# A nanobody against a Vibrio DUF952 protein

The target is a DUF952 domain-containing protein from Vibrio.

Target sequence: MLYHLLTKDDYRKYESTEYYKPASFKNDGFIHLAYKEQVQKILDCFFVGVNEVYLLEIDINAVAQSLKDEPPAGIVDNGVLYPHLYSPLWKQAVVKTIRLVTDSAGALKANL

Starting nanobody, numbered sequentially along the chain: EVQLVESGGGQVETGGSLRLSCQASGSSFSYYNMAWFRQRPGKEREFVATIMPWDGSTTYGSSVKGRFTISRDNAKSTVYLQMNSLKPEDTAVYYCYASNLTSKSWGQGTQVTVSS

Predicted starting complex, target first:
Amino acid sequence: MLYHLLTKDDYRKYESTEYYKPASFKNDGFIHLAYKEQVQKILDCFFVGVNEVYLLEIDINAVAQSLKDEPPAGIVDNGVLYPHLYSPLWKQAVVKTIRLVTDSAGALKANL
Amino acid sequence: EVQLVESGGGQVETGGSLRLSCQASGSSFSYYNMAWFRQRPGKEREFVATIMPWDGSTTYGSSVKGRFTISRDNAKSTVYLQMNSLKPEDTAVYYCYASNLTSKSWGQGTQVTVSS
């Protein structure tokens, strides 16, 4: 399974479309995805101070033809690759949506 | 890696405004999540605002929402915090913060003092 992380506002945009493109797609040419074990680090690094996040759980087989494991943008390659999707995200490829909210300590935990 | 230098702190009256700047040095500024934190006297460092690298989405701490605005200028490698309607409780050292998947960097901080 692959994961895509959305703020509440971005999740609203996702809900209204059959093929989703985050705003970053225009400049990057791909969608940032994550494997299960990478989700918590993305939360910790990029969702600082955010209290509500939506995880899209994506069937890897539904997107495999447009998927490429690459180094994260703007970082020296340390051998850790992240899945990049070189197409819009087809809504039918999403098998589950998980809503995360901060716990009593104010942390977002993926619990995957 | 990125190095961060804050500026624009100072003393201001209640109801006043200040604009903080954080100049980043190093490559890849446009790929960093940028944030402001503050440390009020006798308190732990707390979240103020963040701005996403990709789409410019912003998130604010509840105590500053509607009064503070974070922005970034990737061409100048600079992030800003516009602080309006300042209150004595906003008195703190304000820290710029940058993060990506491999590194986290803090500025040295700039003092903001809001007088009654």

Every structure and every change in binding here comes from computation, and none from measurement.

## CDR3 and its partner loops

For the binder carrying S28W+L101I, association with the target is predicted to be strongly disfavored relative to the starting design, our current lead. In the lead, S28 of CDR1 hydrogen-bonds to the backbone of target G74. L101 of CDR3 nestles among target I42, F46, P72, I75 and Y82, while its backbone bonds to K41. The variant has no reliable pose, so we cannot tell whether the bulky tryptophan or the differently branched isoleucine is responsible.

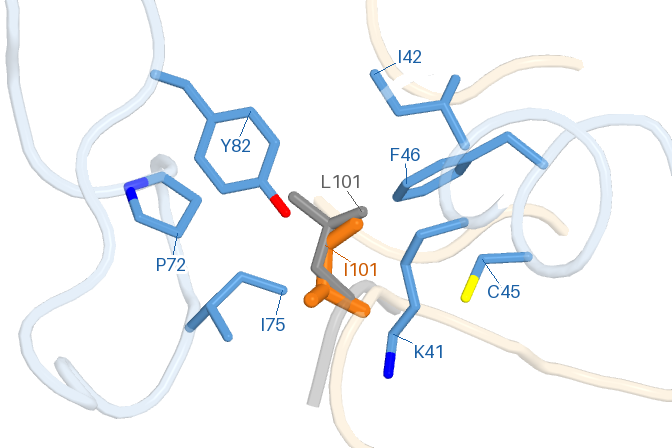
L101I beside target I42, F46, P72 and Y82, with the old side chain gray, the new one orange and target residues blue. These views use one predicted model apiece and draw its polar contacts as dashes; the text counts only contacts that most of the models share.

The complex with the L101K variant is predicted to hold together far less tightly than the current lead's. No dependable pose emerges. With only this mutation, we can infer that the largely hydrophobic pocket around the leucine is a poor home for a charged amine.

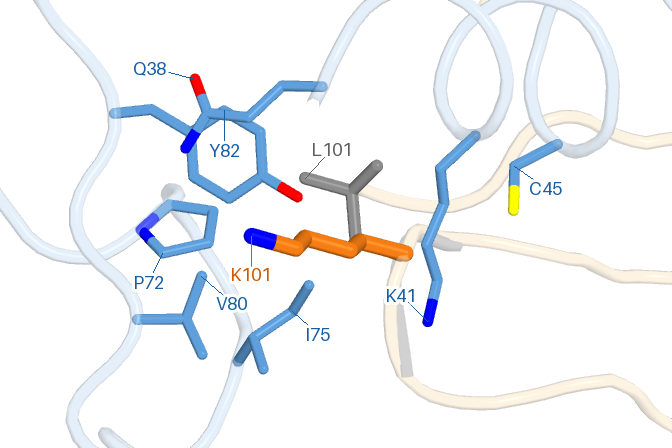
L101K, overlaid on the earlier pose, near target K41, P72, I75 and Y82.

Were the binder to take on D55E+N100Y, the expected result would be a large loss of binding. D55 of CDR2 sits near the like charge of target D10, and glutamate keeps that charge. N100 of CDR3 rests on target I75, where tyrosine would need more room. The model cannot place this variant convincingly, and either mutation could be the cause.

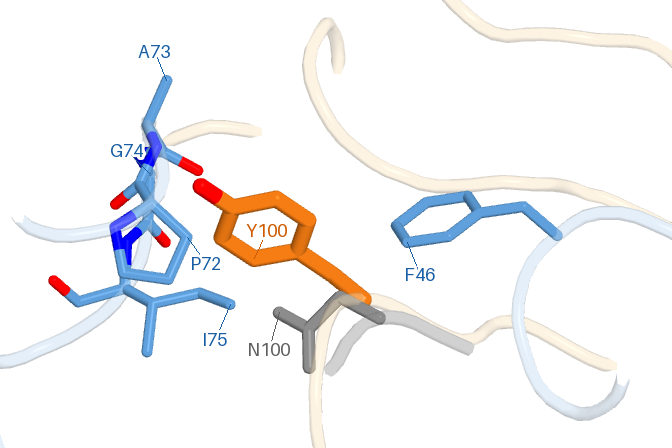
N100Y, overlaid on the earlier pose, near target G74 and I75.

With N33G+W54R+S99N+L101I, predicted affinity falls sharply. In the lead, binder N33, W54 and L101 all touch target F46, and S99 hydrogen-bonds to the backbone of target C45. The variant alters this whole cluster at once and yields no trustworthy pose.

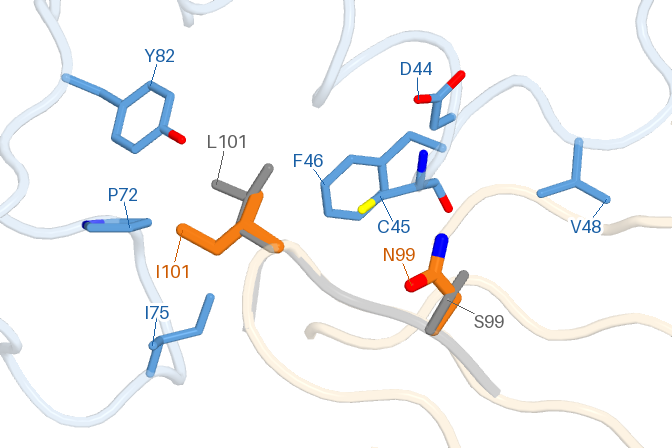
L101I and S99N, overlaid on the earlier pose, near target C45, F46 and Y82.

## CDR2 and the surface around target F46

With S57G in place, the binder is predicted to outbind the current lead. Serine and glycine alike only graze target D10, so look at the neighbors. Binder W54 leaves target H32, packs against N27 and hydrogen-bonds to D28, while binder D55 no longer sits close to target D10. Glycine's flexibility probably lets CDR2 settle differently and ease that repulsion. We carry S57G forward.

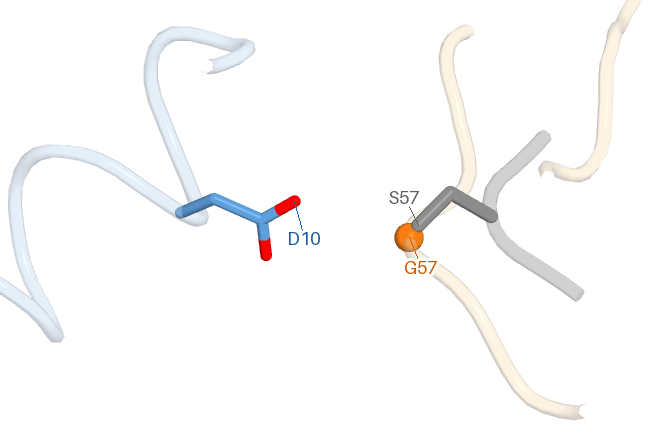
S57G beside target D10.

For the binder carrying Y31V+M52I, modelled association is much less favorable than for the current lead. Y31 of CDR1 lies on target A73 and G74, and M52 of CDR2 reaches target F47. The shorter, branched replacements may not span those distances, though without a credible pose this remains a guess.

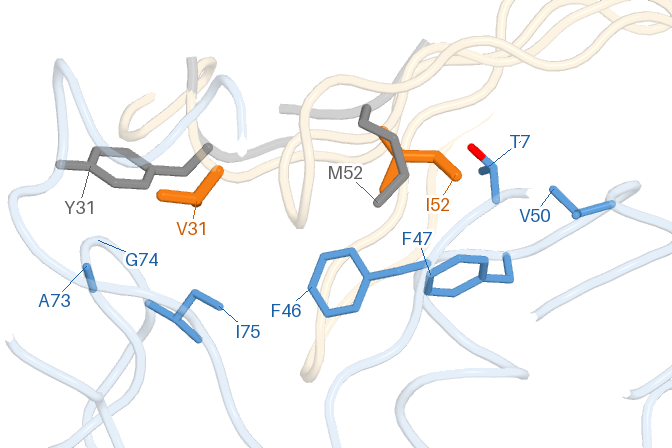
Y31V and M52I near target F47, A73 and G74.

The G57K+T58A+Y97E+N100L variant is predicted to bind far less tightly than the current lead, and its pose is unresolved. Binder G57 and T58 only brush target D10 and D9, whereas Y97 packs on target V48 and N100 on I75. Swapping a ring for a charge beside valine looks costly, but the four mutations cannot be separated.

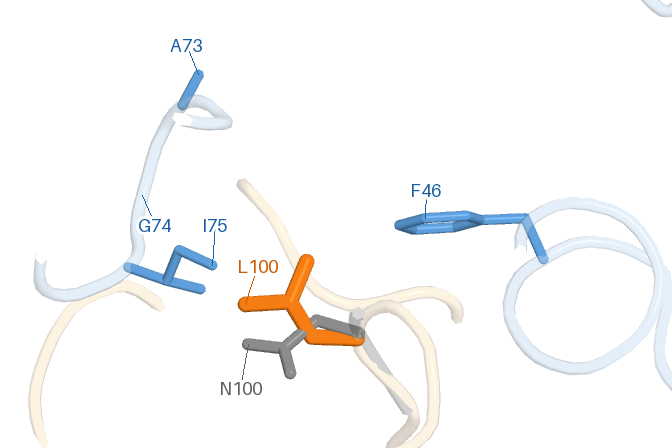
N100L, overlaid on the earlier pose, near target G74 and I75.

Were the binder to take on N33F+M52Q, we would expect an improvement in binding. N33 touches only target F46, while phenylalanine spreads across F46, F47 and V48, a natural match for a nonpolar ring. Q52 keeps the contact with target F47, adds T7 and hydrogen-bonds to the backbone of F46, which methionine's side chain does not do. Elsewhere, binder Y31 bonds to target D28, the G57 backbone bonds to target D10, and binder T50 meets target V50. The pair shares the credit and joins the lead.

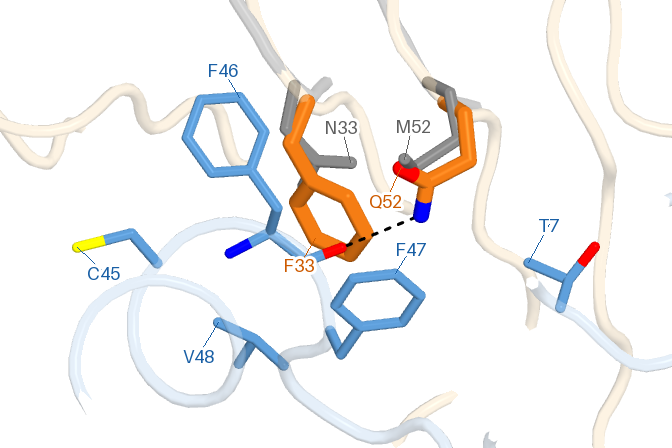
N33F and M52Q against target T7, F46, F47 and V48.

With F33G+G57R, computed affinity drops steeply. Glycine at 33 scarcely reaches target F46, leaving the hydrophobic patch largely uncovered. You might expect R57 to pair with target D10, but it lies on T7 and F47, and the backbone bond to D10 disappears. The binder's Y31 also loses its bond to target D28. New packing on target F46 by binder Q52 and W54 apparently cannot compensate.

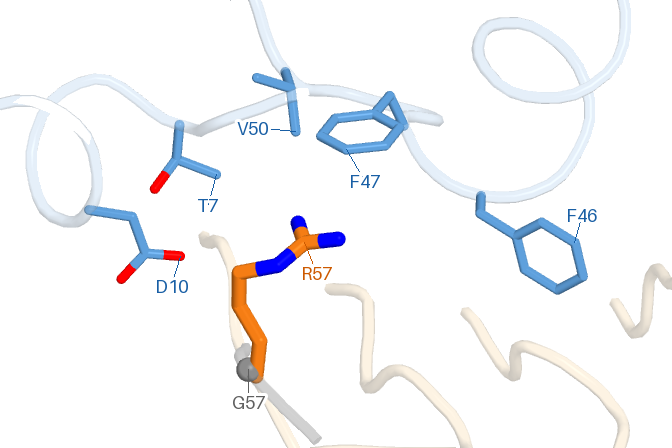
G57R near target T7, D10 and F47, with the old binder overlaid on the new pose.

## The loops facing target N27 and D28

With Y31S+T102V in place, the binder is predicted to fall well short of the current lead. Valine at 102 in CDR3 packs on target I75 just as threonine does. Serine at 31, however, loses the bond to target D28 and hardly reaches A73 and G74, making it the likelier cause. CDR2 shifts too, bringing binder D55 back near target D10.

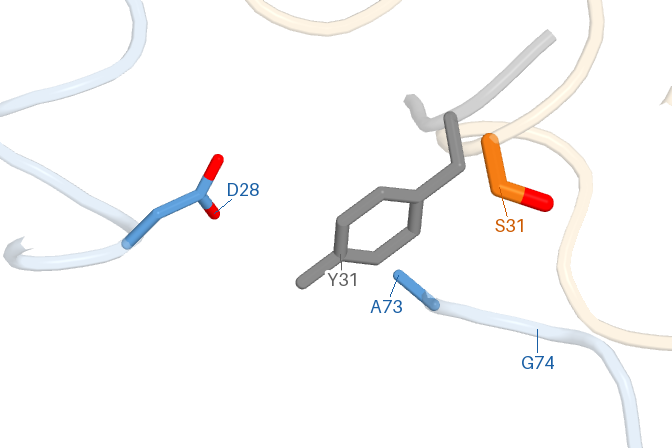
Y31S near target D28, A73 and G74.

For the binder carrying S28T+Y32F+W54F+D55G, predicted association is favored over the current lead. T28 preserves the bond to the backbone of target G74, and position 32 makes no steady contact before or after. The smaller ring of F54 keeps target S24 and N27 and adds A23. G55 still only skims target A23, but removes an acid from a loop facing acidic residues. Binder Y31 gains a bond to target N27, while T102 lets go of target I75. Better fit and less repulsion are both plausible, and all four mutations go forward together.

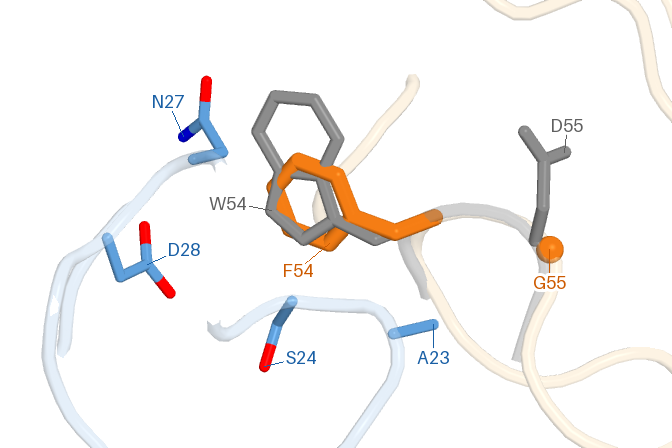
W54F and D55G near target A23, S24 and N27.

The Y31F+Q52R+G55A+G56E variant is predicted to form a much looser complex than the current lead. F31 still packs on target A73 and G74 but lacks the hydroxyl that bonds to N27 and D28. R52 forms a salt bridge with target D10, at the price of glutamine's contacts with T7, F46 and F47. A55 makes no lasting contact, and E56 leans on target A23. A new salt bridge, then, need not make up for what is lost around it.

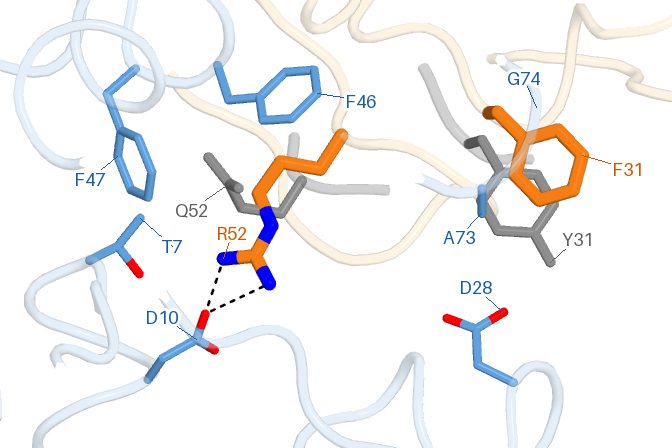
Y31F and Q52R near target D10, D28, F46 and F47.

Were the binder to take on G56Y, the predicted result would be a major loss of binding. Locally it looks attractive: glycine hardly contacts the target, whereas tyrosine packs on target A23 and S24 and bonds to N27. But binder Y31 loses its hold on target N27 and D28. This single mutation seems to displace a more valuable interaction.

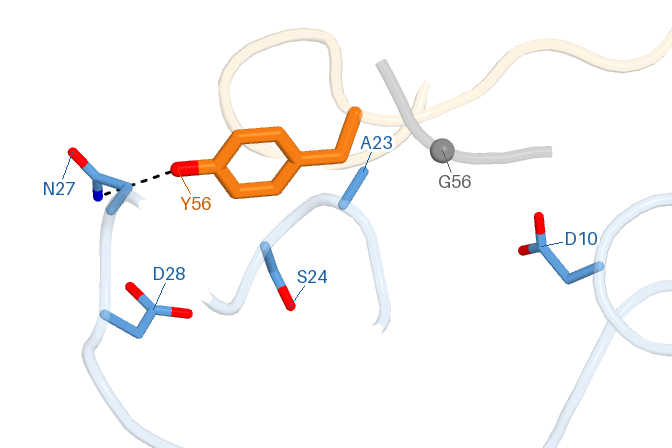
G56Y near target A23, S24, N27 and D28.

## The hydrophobic patch and the CDR3 pocket

With F33D+S99M, expected affinity falls a long way, and no reliable pose remains. Aspartate puts a charge where the ring covers target F46, F47 and V48. Methionine removes the serine hydroxyl, the likely partner of the target's C45 backbone. Either could be damaging.

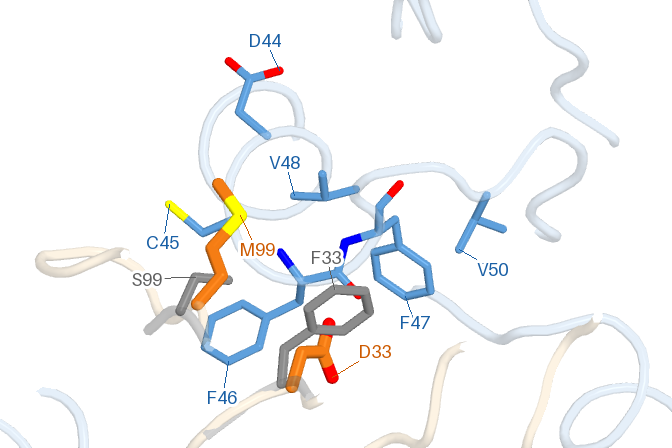
F33D and S99M, overlaid on the earlier pose, near target C45, F46, F47 and V48.

With Y31L+F33P+P53I+F54Y in place, the modelled binder badly underperforms the current lead. Y54 keeps its packing and gains a bond to target D28. Yet L31 retains only target A73, P33 retains only F46, and I53 gives up proline's contact with F46. Those losses appear to outweigh the new bond.

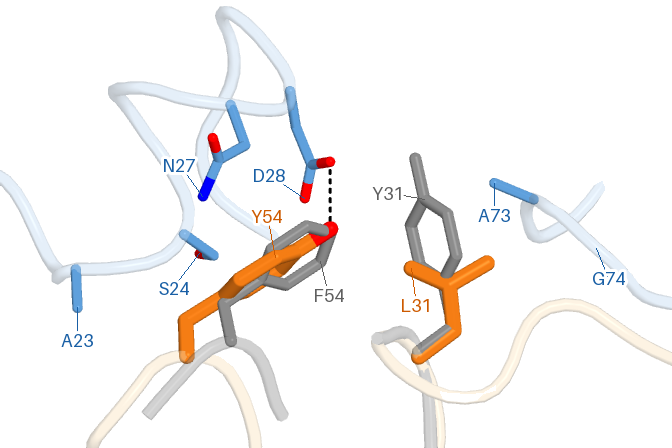
F54Y and Y31L near target N27, D28 and A73.

For the binder carrying Q52K+S99D+N100G+L101D, association is predicted to be heavily disfavored against the current lead. The mutations replace the residues bonding to the backbone of target F46 and C45, strip the side chain from against I75, and put an acid in the leucine's pocket. The pose is too uncertain to say which matters most.

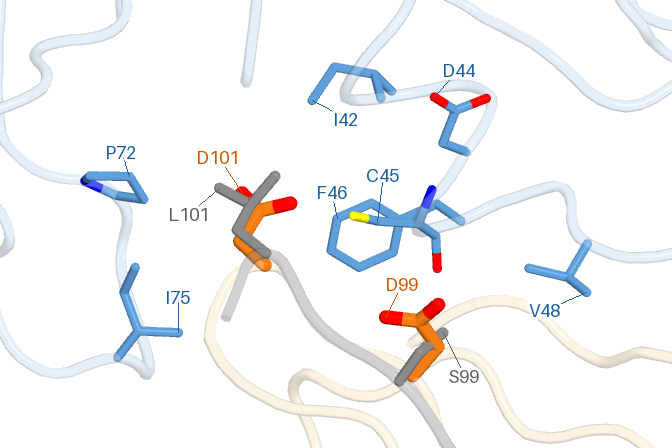
L101D and S99D, overlaid on the earlier pose, near target D44, C45 and F46.

The Y31E+F33T+F54I+L101F variant is computed to bind much less tightly than the current lead. It also docks differently. E31 and I54 make no steady contact, T33 touches target D69, and F101 lies on target L67, K68 and D69. Removing three aromatic rings while enlarging the pocket residue probably undoes the original fit.

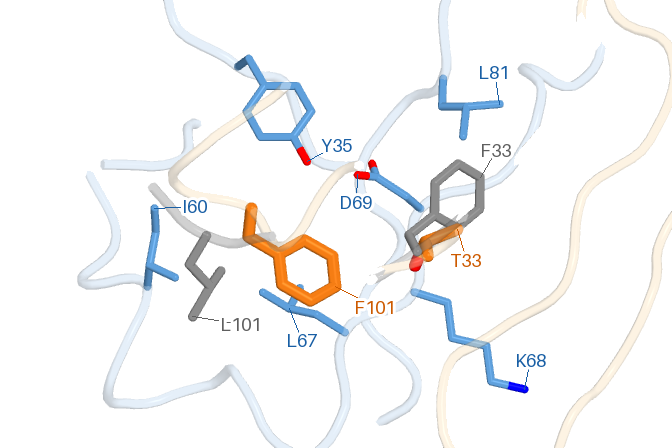
L101F and F33T near target L67, K68 and D69, with the old binder overlaid on the new pose.

Were the binder to take on F33L+Y97E+N100R+L101I, we would expect a severe loss of binding. The mutations at 33 and 101 stay hydrophobic but change shape, while the others set charges beside target V48 and I75. With no convincing pose, we cannot single one out.

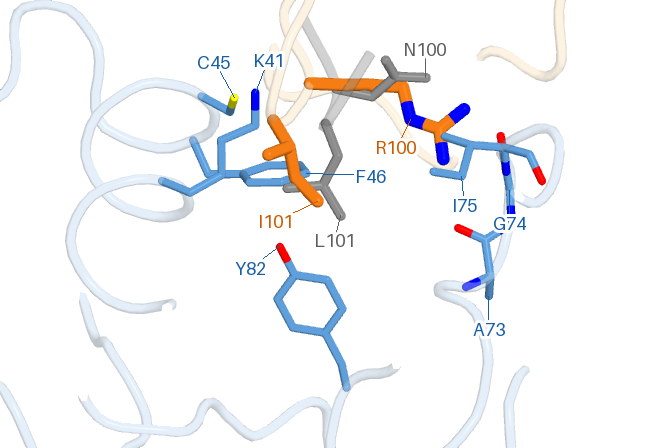
L101I and N100R, overlaid on the earlier pose, near target F46, I75 and Y82.

## The interface as a whole

The best design carries S28T+Y32F+N33F+M52Q+W54F+D55G+S57G. It has a confidently modelled interface and is predicted to bind far better than the start.

Its sequence is: EVQLVESGGGQVETGGSLRLSCQASGSTFSYFFMAWFRQRPGKEREFVATIQPFGGGTTYGSSVKGRFTISRDNAKSTVYLQMNSLKPEDTAVYYCYASNLTSKSWGQGTQVTVSS

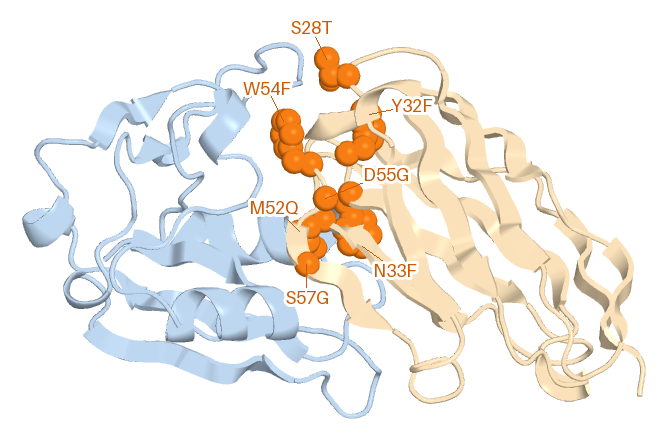
The whole final complex, with the target pale blue, the binder pale orange and side chains that differ from the start as orange spheres.

So what does this target want? The predictions favor nonpolar cover for target F46, F47 and V48, supplied by binder F33 with help from P53, Y97 and framework F37. They favor leucine at binder 101, in the pocket beside target P72 and Y82. Every variant that changes it fares much worse, although only lysine is tested alone.

Around that core, they favor polar groups with specific partners: binder Y31 for target N27 and D28, and binder Q52, S99 and T28 for the backbone of target F46, C45 and G74. In CDR2, they favor an aromatic ring at 54 and glycines at 55 to 57. Much of this evidence comes from combined mutations, so individual preferences remain inferences.

The predictions argue against charges on the hydrophobic surfaces, an acid close to target D10, smaller side chains at binder 31 or 33, and added bulk in CDR2 that wins a new contact by displacing an established one.